Substitutions in a minibinder against a Helicobacter phosphoribosyltransferase domain-containing protein

The target is a phosphoribosyltransferase domain-containing protein from Helicobacter.

Target sequence: MKKTIYYAYADFLDDMKALSARIEAEFGIPQAIVCIARGGMCMSHFLALKWNLRAESIYTINATSYADREAKHSLTLGEIPHIEQNRVLIVDEIVDSGRSLSAVMRSLNKAYPRDKFGKEFASAVIFQKSGASVVADFYVRENKEWIDFFWEVDMLDS

Starting binder sequence: DRERERERERDQQILRDWQLFVELARGSAEAYAPAGGQNAELWAQLFAEAQQGHADFKERVERKAREQ

Modelled complex:
């Protein structure tokens, strides 16, 4: 059975400070954020405030897994945004299987091929699961347990 | 007894964190509202869910306290 760990707001603040500092040093201050909704939304808000990014520089992509729609482990992506900026950070709270991040990165690379565009993409998460098929460019923690983020704790009883 | 006390402390921490989450979601919804579109809708939905989740969790904590 997997153990559940609560991820508190104070943990989030510390991790965002550490994560943002590493991104600044190794990738540069992003000009835009692509948020994988919903898990990436708190990170996007914090980072946008820290880097003084305008709301128009924050994009979202829905990544929804369906188990009860006959395609048991299907993933549906929302529209790929029209991104104006060149240094772009993709954020999500966790890489578990890697399906969401992998699908988003593939779709962005298809929409913005390097031979036609000068865009740089990097990915950042809080938790990187061991053995995931994808490793984010930046992460704070490696974890094998279920994480109850403070913004999702109500889901424990549903 | 020690385990029950730890549970109470965890519940109070979660309530404090939930209030902070509600304030974060409110700020984001306000920031995206003028532009409209998909972002505005997603952040408004997040804010509504944050408020509801906070209220629901607070009621569960209060119910546990009354059943003591």
């Amino acid at each position: 059975m997997k153990k559940t760990i609560y991820y508190a707001y104070a943990d989030f603040l510390d991790d965002m400070k550490a994560l943002s500092a590493r991104i600044e040093a190794e990738f540069g201050i992003p000009q835009a954020i692509v948020c994988i909704a919903r898990g990436g939304m708190c990170m996007s808000h914090f980072l946008a405030l820290k880097w003084n990014l305008r709301a128009e520089s924050i994009y979202t992509i829905n990544a929804t897994s369906y188990a009860d729609r006959e395609a048991k482990h299907s993933l549906t992506l929302g529209e790929i945004p029209h991104i104006e900026q060149n240094r772009v950070l993709i954020v999500d709270e966790i890489v578990d299987s890697g399906r969401s991040l992998s699908a988003v990165m593939r779709s962005l690379n298809k929409a913005y091929p390097r031979d036609k565009f000068g865009k740089e993409f990097a990915s950042a998460v809080i938790f990187q699961k061991s053995g995931a098929s994808v490793v984010a460019d930046f992460y704070v923690r490696e974890n094998k347990e279920w994480i109850d983020f403070f913004w999702e704790v109500d889901m424990l009883d549903s | 007894d020690r385990e029950r006390e730890r549970e109470r402390e965890r519940d109070q921490q979660i309530l404090r964190d939930w209030q902070l989450f509600v304030e974060l979601a409110r700020g984001s919804a306000e920031a995206y509202a003028p532009a409209g579109g998909q972002n505005a809708e997603l952040w408004a939905q997040l804010f509504a869910e944050a408020q509801q989740g906070h209220a629901d969790f607070k009621e569960r904590v209060e119910r546990k306290a009354r059943e003591q």

All structures described here, and all gains, losses and ties in binding, are computed rather than measured.

The first mutant carries N39L in the binder's second helix, where Asn39 hydrogen bonds to target Thr60. N39L is predicted to improve binding greatly. Leu39 lies against target strand residues Ile58 and Thr60, and binder Gln38 takes over the hydrogen bonding to Thr60. The gain probably comes from covering nonpolar surface while the threonine keeps a polar partner. This mutant becomes the baseline, the design on which further substitutions are made.

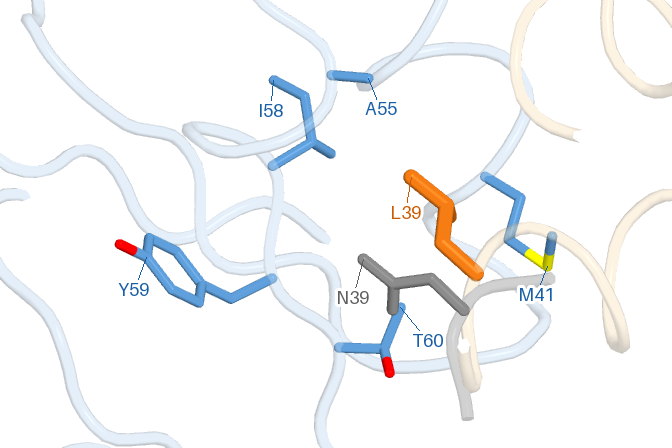
N39L, with the old side chain in gray, the new one in orange, and target residues including Ile58 and Thr60 in blue. Only one of the repeated predictions is pictured each time, with dashes for its possible hydrogen bonds; the description keeps to bonds found in a majority of the models.

One turn along, L42Q replaces a leucine that touches target Arg38, Met41 and Thr60. For this binder, L42Q is expected to hinder binding. Gln42 keeps Met41 and hydrogen bonds to target Asn62, but the other contacts disappear, as does the bond from binder Gln38 to Thr60. The new polar interaction apparently cannot repay the lost packing, and Leu42 stays.

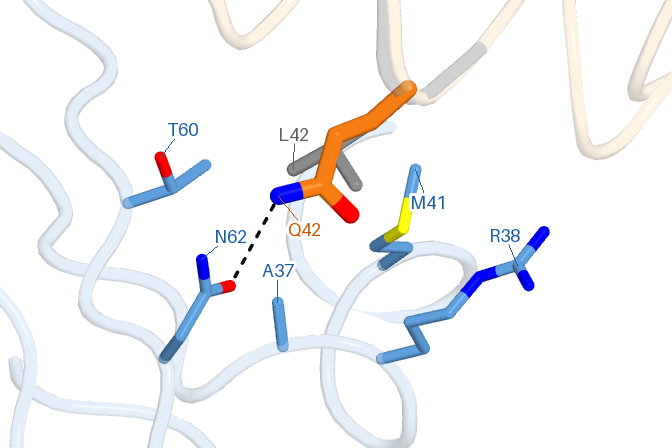
L42Q with target Arg38, Met41, Thr60 and Asn62.

A33E alters a first-helix alanine that has no lasting contact with the target. The change is computed to be neutral for binding. Glu33 finds no partner either, which may explain why the charge is tolerated. The baseline is unchanged.

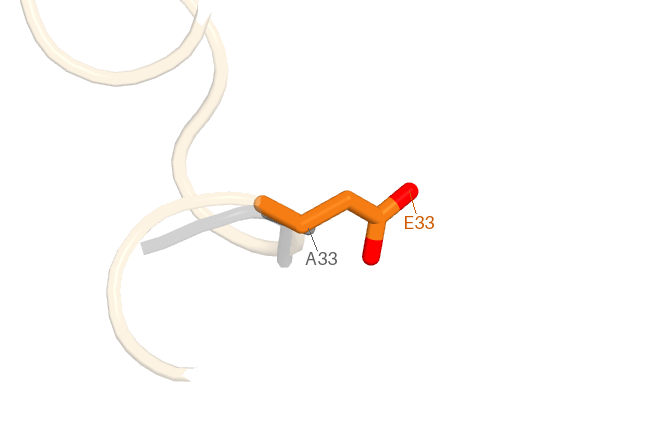
A33E, with no target residue near enough to show.

Next door, Y32W enlarges a tyrosine that rests on target Ala55. After Y32W, the modelled binder holds the target more loosely than the baseline does. Trp32 reaches target Ala48 and Ile58 as well as Ala55, so lost contacts do not explain the result. The larger ring may simply fit less comfortably, and Tyr32 is retained.

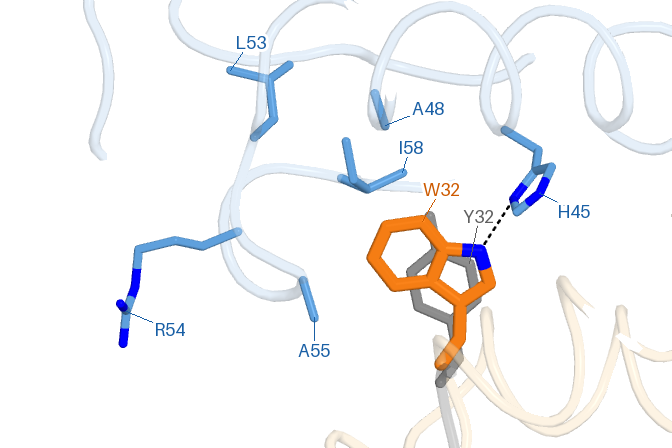
Y32W with target His45, Ala48, Ala55 and Ile58.

L46I reshapes a second-helix leucine lying against target Arg38 and Met41. Following L46I, the binder is predicted to bind more strongly. Ile46 touches the same residues, so the contacts offer no clear reason, although branching nearer the backbone may suit this surface better. L46I joins N39L in the baseline.

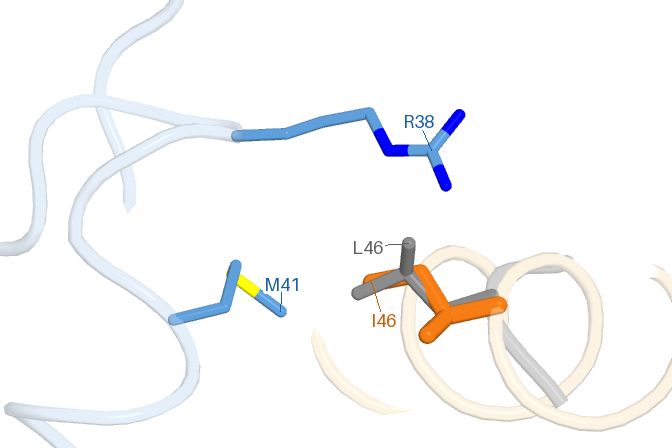
L46I beside target Arg38 and Met41.

W18A and S28A together trim the first helix, where Trp18 touches target Val153 and Ser28 both touches and hydrogen bonds to target His45. With the pair introduced, computed affinity rises. Ala18 makes no persistent contact, while Ala28 still sits against His45. Alanine may help by favoring the helix, but neither substitution can be credited alone. Both enter the baseline.

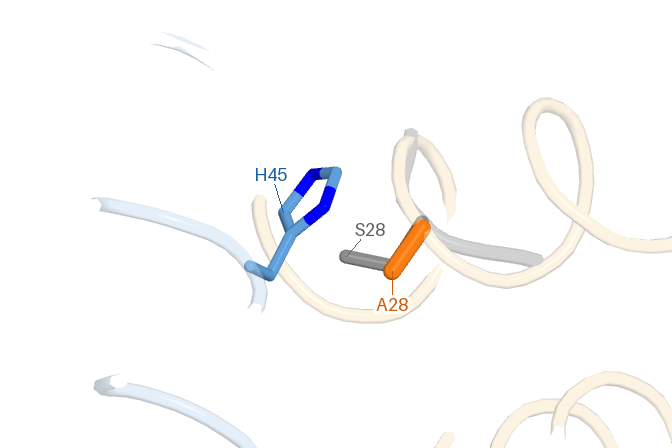
S28A beside target His45.

The next mutant combines D17K and G27N in the first helix. Asp17 hydrogen bonds to target Tyr6 and the backbone of Tyr9, and nestles against both tyrosines and Phe150; Gly27 only grazes target His45. The pair is predicted to weaken binding severely. No reliable bound arrangement emerges, so new contacts cannot be described. Lysine cannot accept hydrogen bonds as aspartate does, making D17K the likelier cause, though G27N may contribute. Neither is kept.

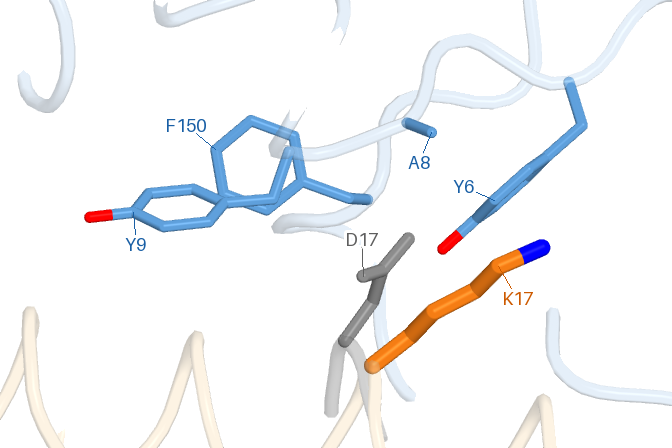
D17K with target Tyr6, Ala8, Tyr9 and Phe150.

Late in the second helix, R60F removes an arginine that hydrogen bonds to the backbone of target Leu156. For this binder, R60F is modelled as binding-neutral. Phe60 leans on target Ser158 instead, suggesting that the bond to the target's tail is dispensable. The baseline keeps Arg60.

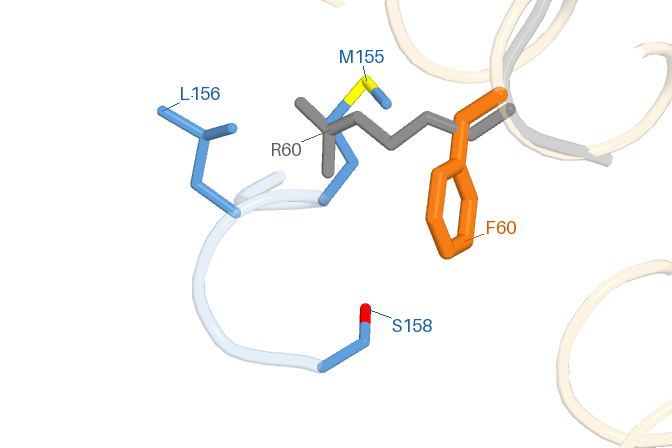
R60F with target Met155, Leu156 and Ser158.

R60K replaces the same arginine, the partner of target Leu156, while preserving its charge. This change is also predicted to be neutral for binding. Lys60 merely brushes target Leu156 and Asp157, and is not adopted. With arginine, phenylalanine and lysine faring alike, the position probably contributes little.

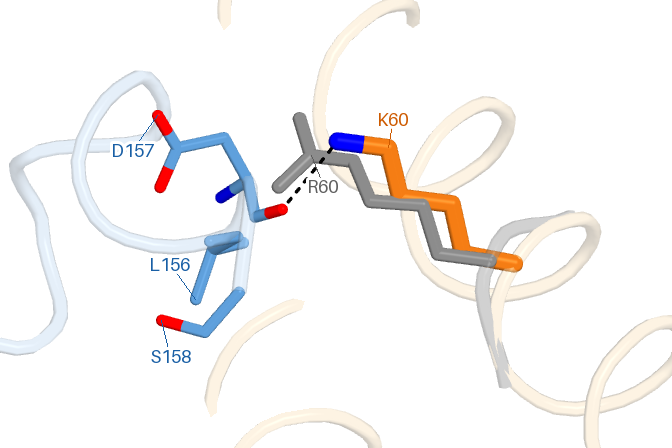
R60K with target Leu156, Asp157 and Ser158.

In the first helix, I14L exchanges an isoleucine that contacts target Tyr6 and Leu156. After I14L, the binder is expected to hold on about as tightly as the baseline does. Leu14 keeps both partners and adds target Met155, while binder Arg60 gains a salt bridge to target Asp157 and binder Leu42 loses target Arg38. Either aliphatic shape seems adequate, and Ile14 remains.

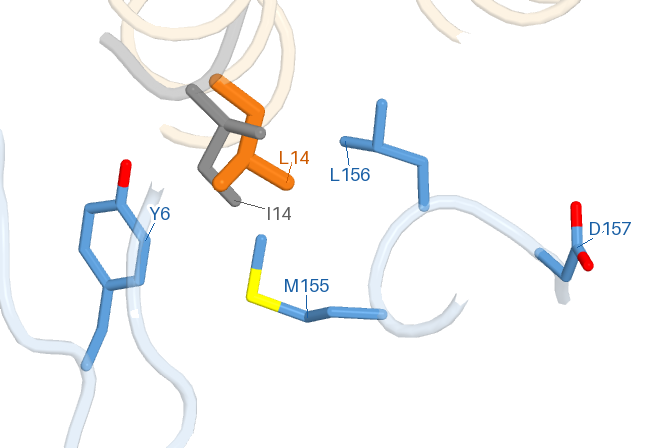
I14L with target Tyr6, Met155, Leu156 and Asp157.

E5D shortens a glutamate near the binder's amino terminus that has no regular target partner. Following E5D, the modelled binder binds about as strongly as before. Asp5 keeps the charge and likewise stays off the target, so the interface presumably feels little difference. The substitution is not carried forward.

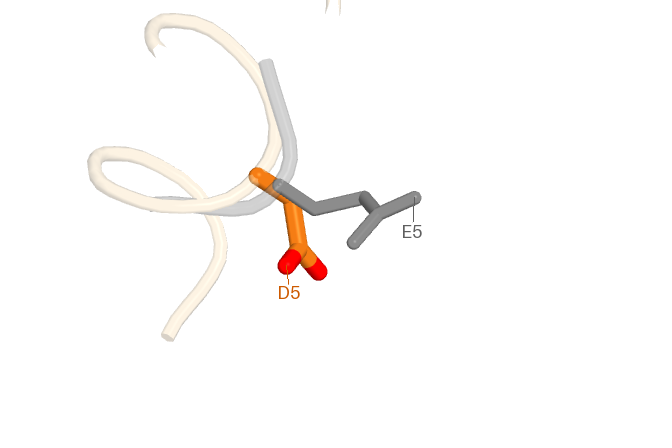
E5D, with no target residue within drawing range.

L24Y places an aromatic ring in the first helix, where Leu24 touches target His45. With L24Y introduced, predicted affinity holds steady. Tyr24 contacts target Tyr9, Phe12, Cys42 and His45, and hydrogen bonds to the backbone of target Cys42 and Phe46. The cost of stripping water from the hydroxyl may offset these additions, but the contacts alone do not explain the tie. Leu24 stays.

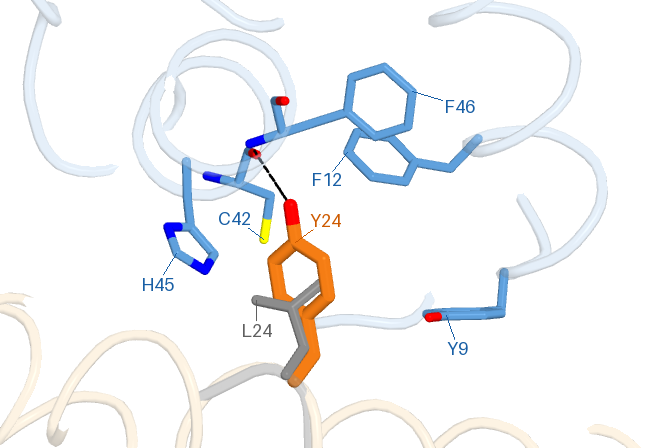
L24Y among target Tyr9, Phe12, Cys42, His45 and Phe46.

F21L and A50L alter one residue in each helix. Phe21 sits against target Cys42, Phe150 and Trp151, whereas Ala50 has no stable contact. Together they are computed to weaken binding. Leu21 retains the aromatic partners but loses Cys42, as does binder Trp43, and Leu50 only skims target Trp151 and Val153. Leucine may underfill the space left by the ring, although the two effects cannot be separated. The baseline stands.

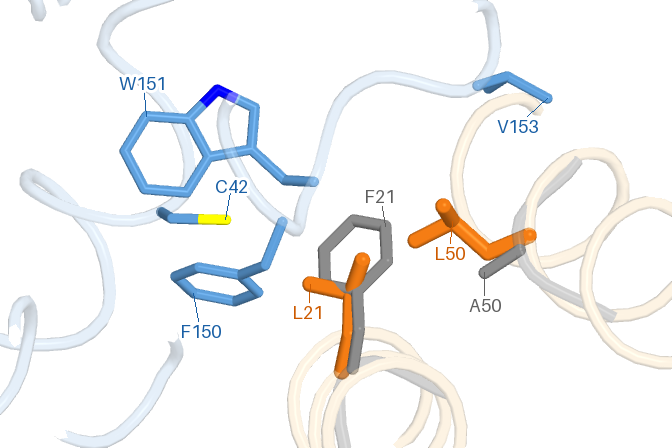
F21L and A50L with target Cys42, Phe150, Trp151 and Val153.

I14W and A28T enlarge two first-helix residues, Ile14 against target Tyr6 and Leu156, and Ala28 against target His45. For this binder, the pair is predicted to hinder binding. Trp14 adds a contact with target Asp157 and Thr28 hydrogen bonds to His45, while binder Ile46 loses target Arg38. Extra bulk at either site might shift how the helices sit. Both substitutions are set aside.

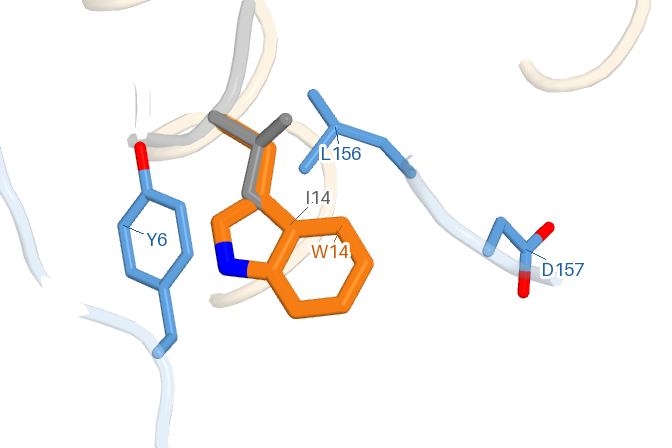
I14W with target Tyr6, Leu156 and Asp157.

In the same helix, A18V changes an alanine with no settled target contact, and F21R replaces the ring that meets target Cys42, Phe150 and Trp151. The double change is expected to hurt binding. Val18 remains unengaged. Arg21 keeps the aromatic contacts and hydrogen bonds to the Trp151 backbone, but both it and binder Trp43 lose Cys42. The similar loss with Leu21 suggests that phenylalanine fits this largely nonpolar site best, although neither mutant isolates it. The pair is dropped.

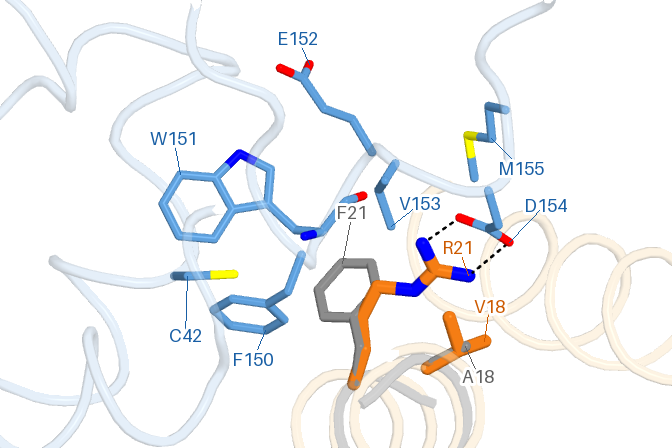
F21R and A18V with target residues including Cys42, Phe150 and Trp151.

L20I and E49D are conservative substitutions at a first-helix leucine touching target Tyr9 and a second-helix glutamate salt-bridged to target Arg38. After both, the predicted grip on the target is about as tight as the baseline's. Ile20 and Asp49 preserve those interactions, which probably explains the tolerance, even though Asp49 lies near the like charge of target Asp154. Neither is adopted.

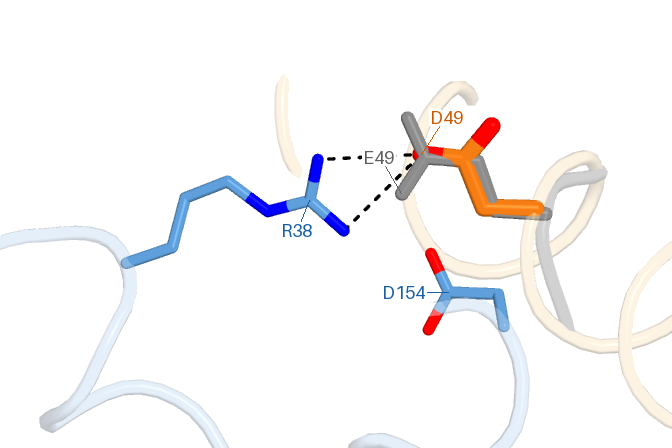
E49D with target Arg38 and Asp154.

Y32V is paired with F57Y. In the current baseline, Tyr32 hydrogen bonds to target His45 and touches both it and Ala55, while Phe57, in the second helix, rests on target Ser158. Following these substitutions, computed binding is about as strong as before. Val32 keeps Ala55, which binder Leu39 now also reaches, and Tyr57 grazes target Leu156. The ring at position 32 thus appears nonessential, at least in this pairing. The baseline is retained.

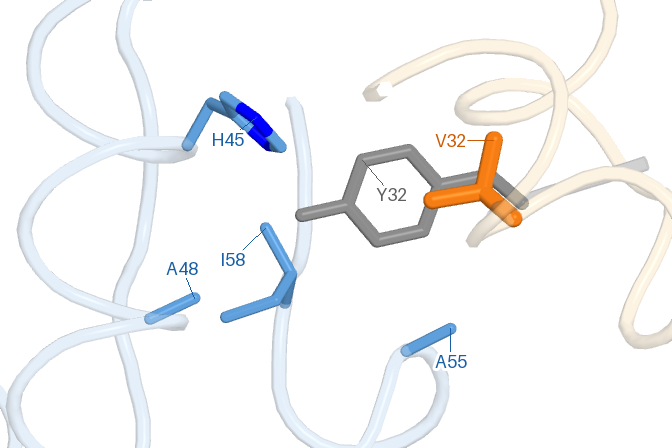
Y32V with target His45, Ala48, Ala55 and Ile58.

E7Y and A50W add an aromatic residue to each helix, replacing a glutamate that scarcely reaches target Ser158 and an alanine without a consistent partner. With both introduced, predicted affinity falls. Tyr7 makes no lasting contact, and Trp50 lies against target Trp151 and Glu152, while binder Leu42 loses target Arg38 and Thr60. The tryptophan may lever the second helix out of place, though E7Y cannot be excluded. Neither is kept.

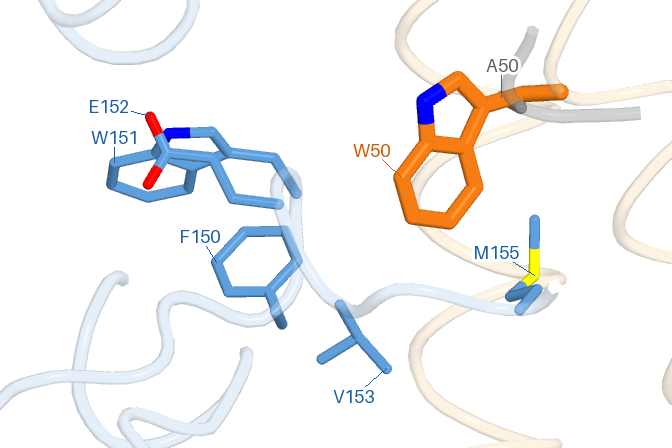
A50W with target residues including Trp151 and Glu152.

The best design overall carries W18A, S28A, N39L and L46I, and is predicted to bind far better than the starting binder.

Final binder sequence: DRERERERERDQQILRDAQLFVELARGAAEAYAPAGGQLAELWAQIFAEAQQGHADFKERVERKAREQ

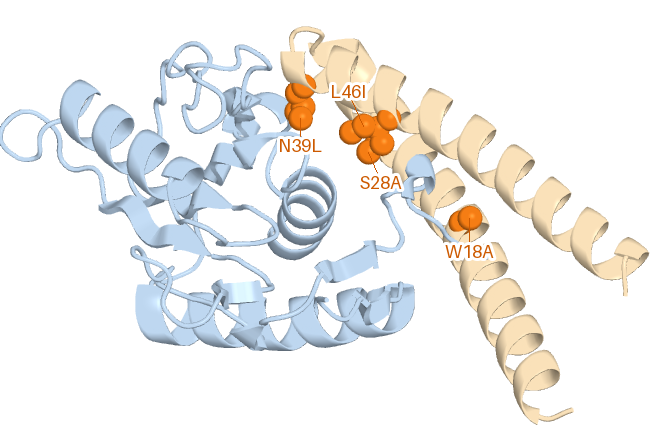
The final complex, with the target in pale blue, the binder in pale orange and the side chains that differ from the start as orange spheres.

The predictions favor a mostly nonpolar binding face with a few well-placed polar groups. On the binder's first helix, that means aspartate at 17 to hydrogen bond with target Tyr6 and the Tyr9 backbone, and phenylalanine at 21 against target Cys42, Phe150 and Trp151. Alanines at 18 and 28 are favored as a pair. All these preferences rest on double mutants. Isoleucine or leucine serves at 14 and 20, beside the target's tyrosines.

On the second helix, single substitutions support leucine at 39 over target Ile58, with leucine at 42 and isoleucine at 46 against target Arg38 and Met41. Around them, binder Gln38 bonds to target Thr60, an acidic residue at 49 pairs with target Arg38, and binder Trp43, which is never varied, covers target Met41, Cys42 and His45. Binder positions 5, 24, 33 and 60 tolerate the replacements tried.

The predictions disfavor polar amides at 39 and 42 and tryptophan at 32. With less certainty about the individual cause, they also disfavor lysine at 17, loss of the ring at 21, bulky residues at 50, and tryptophan at 14 combined with threonine at 28. Against this target, the fit of a side chain appears to matter more than how many residues it touches.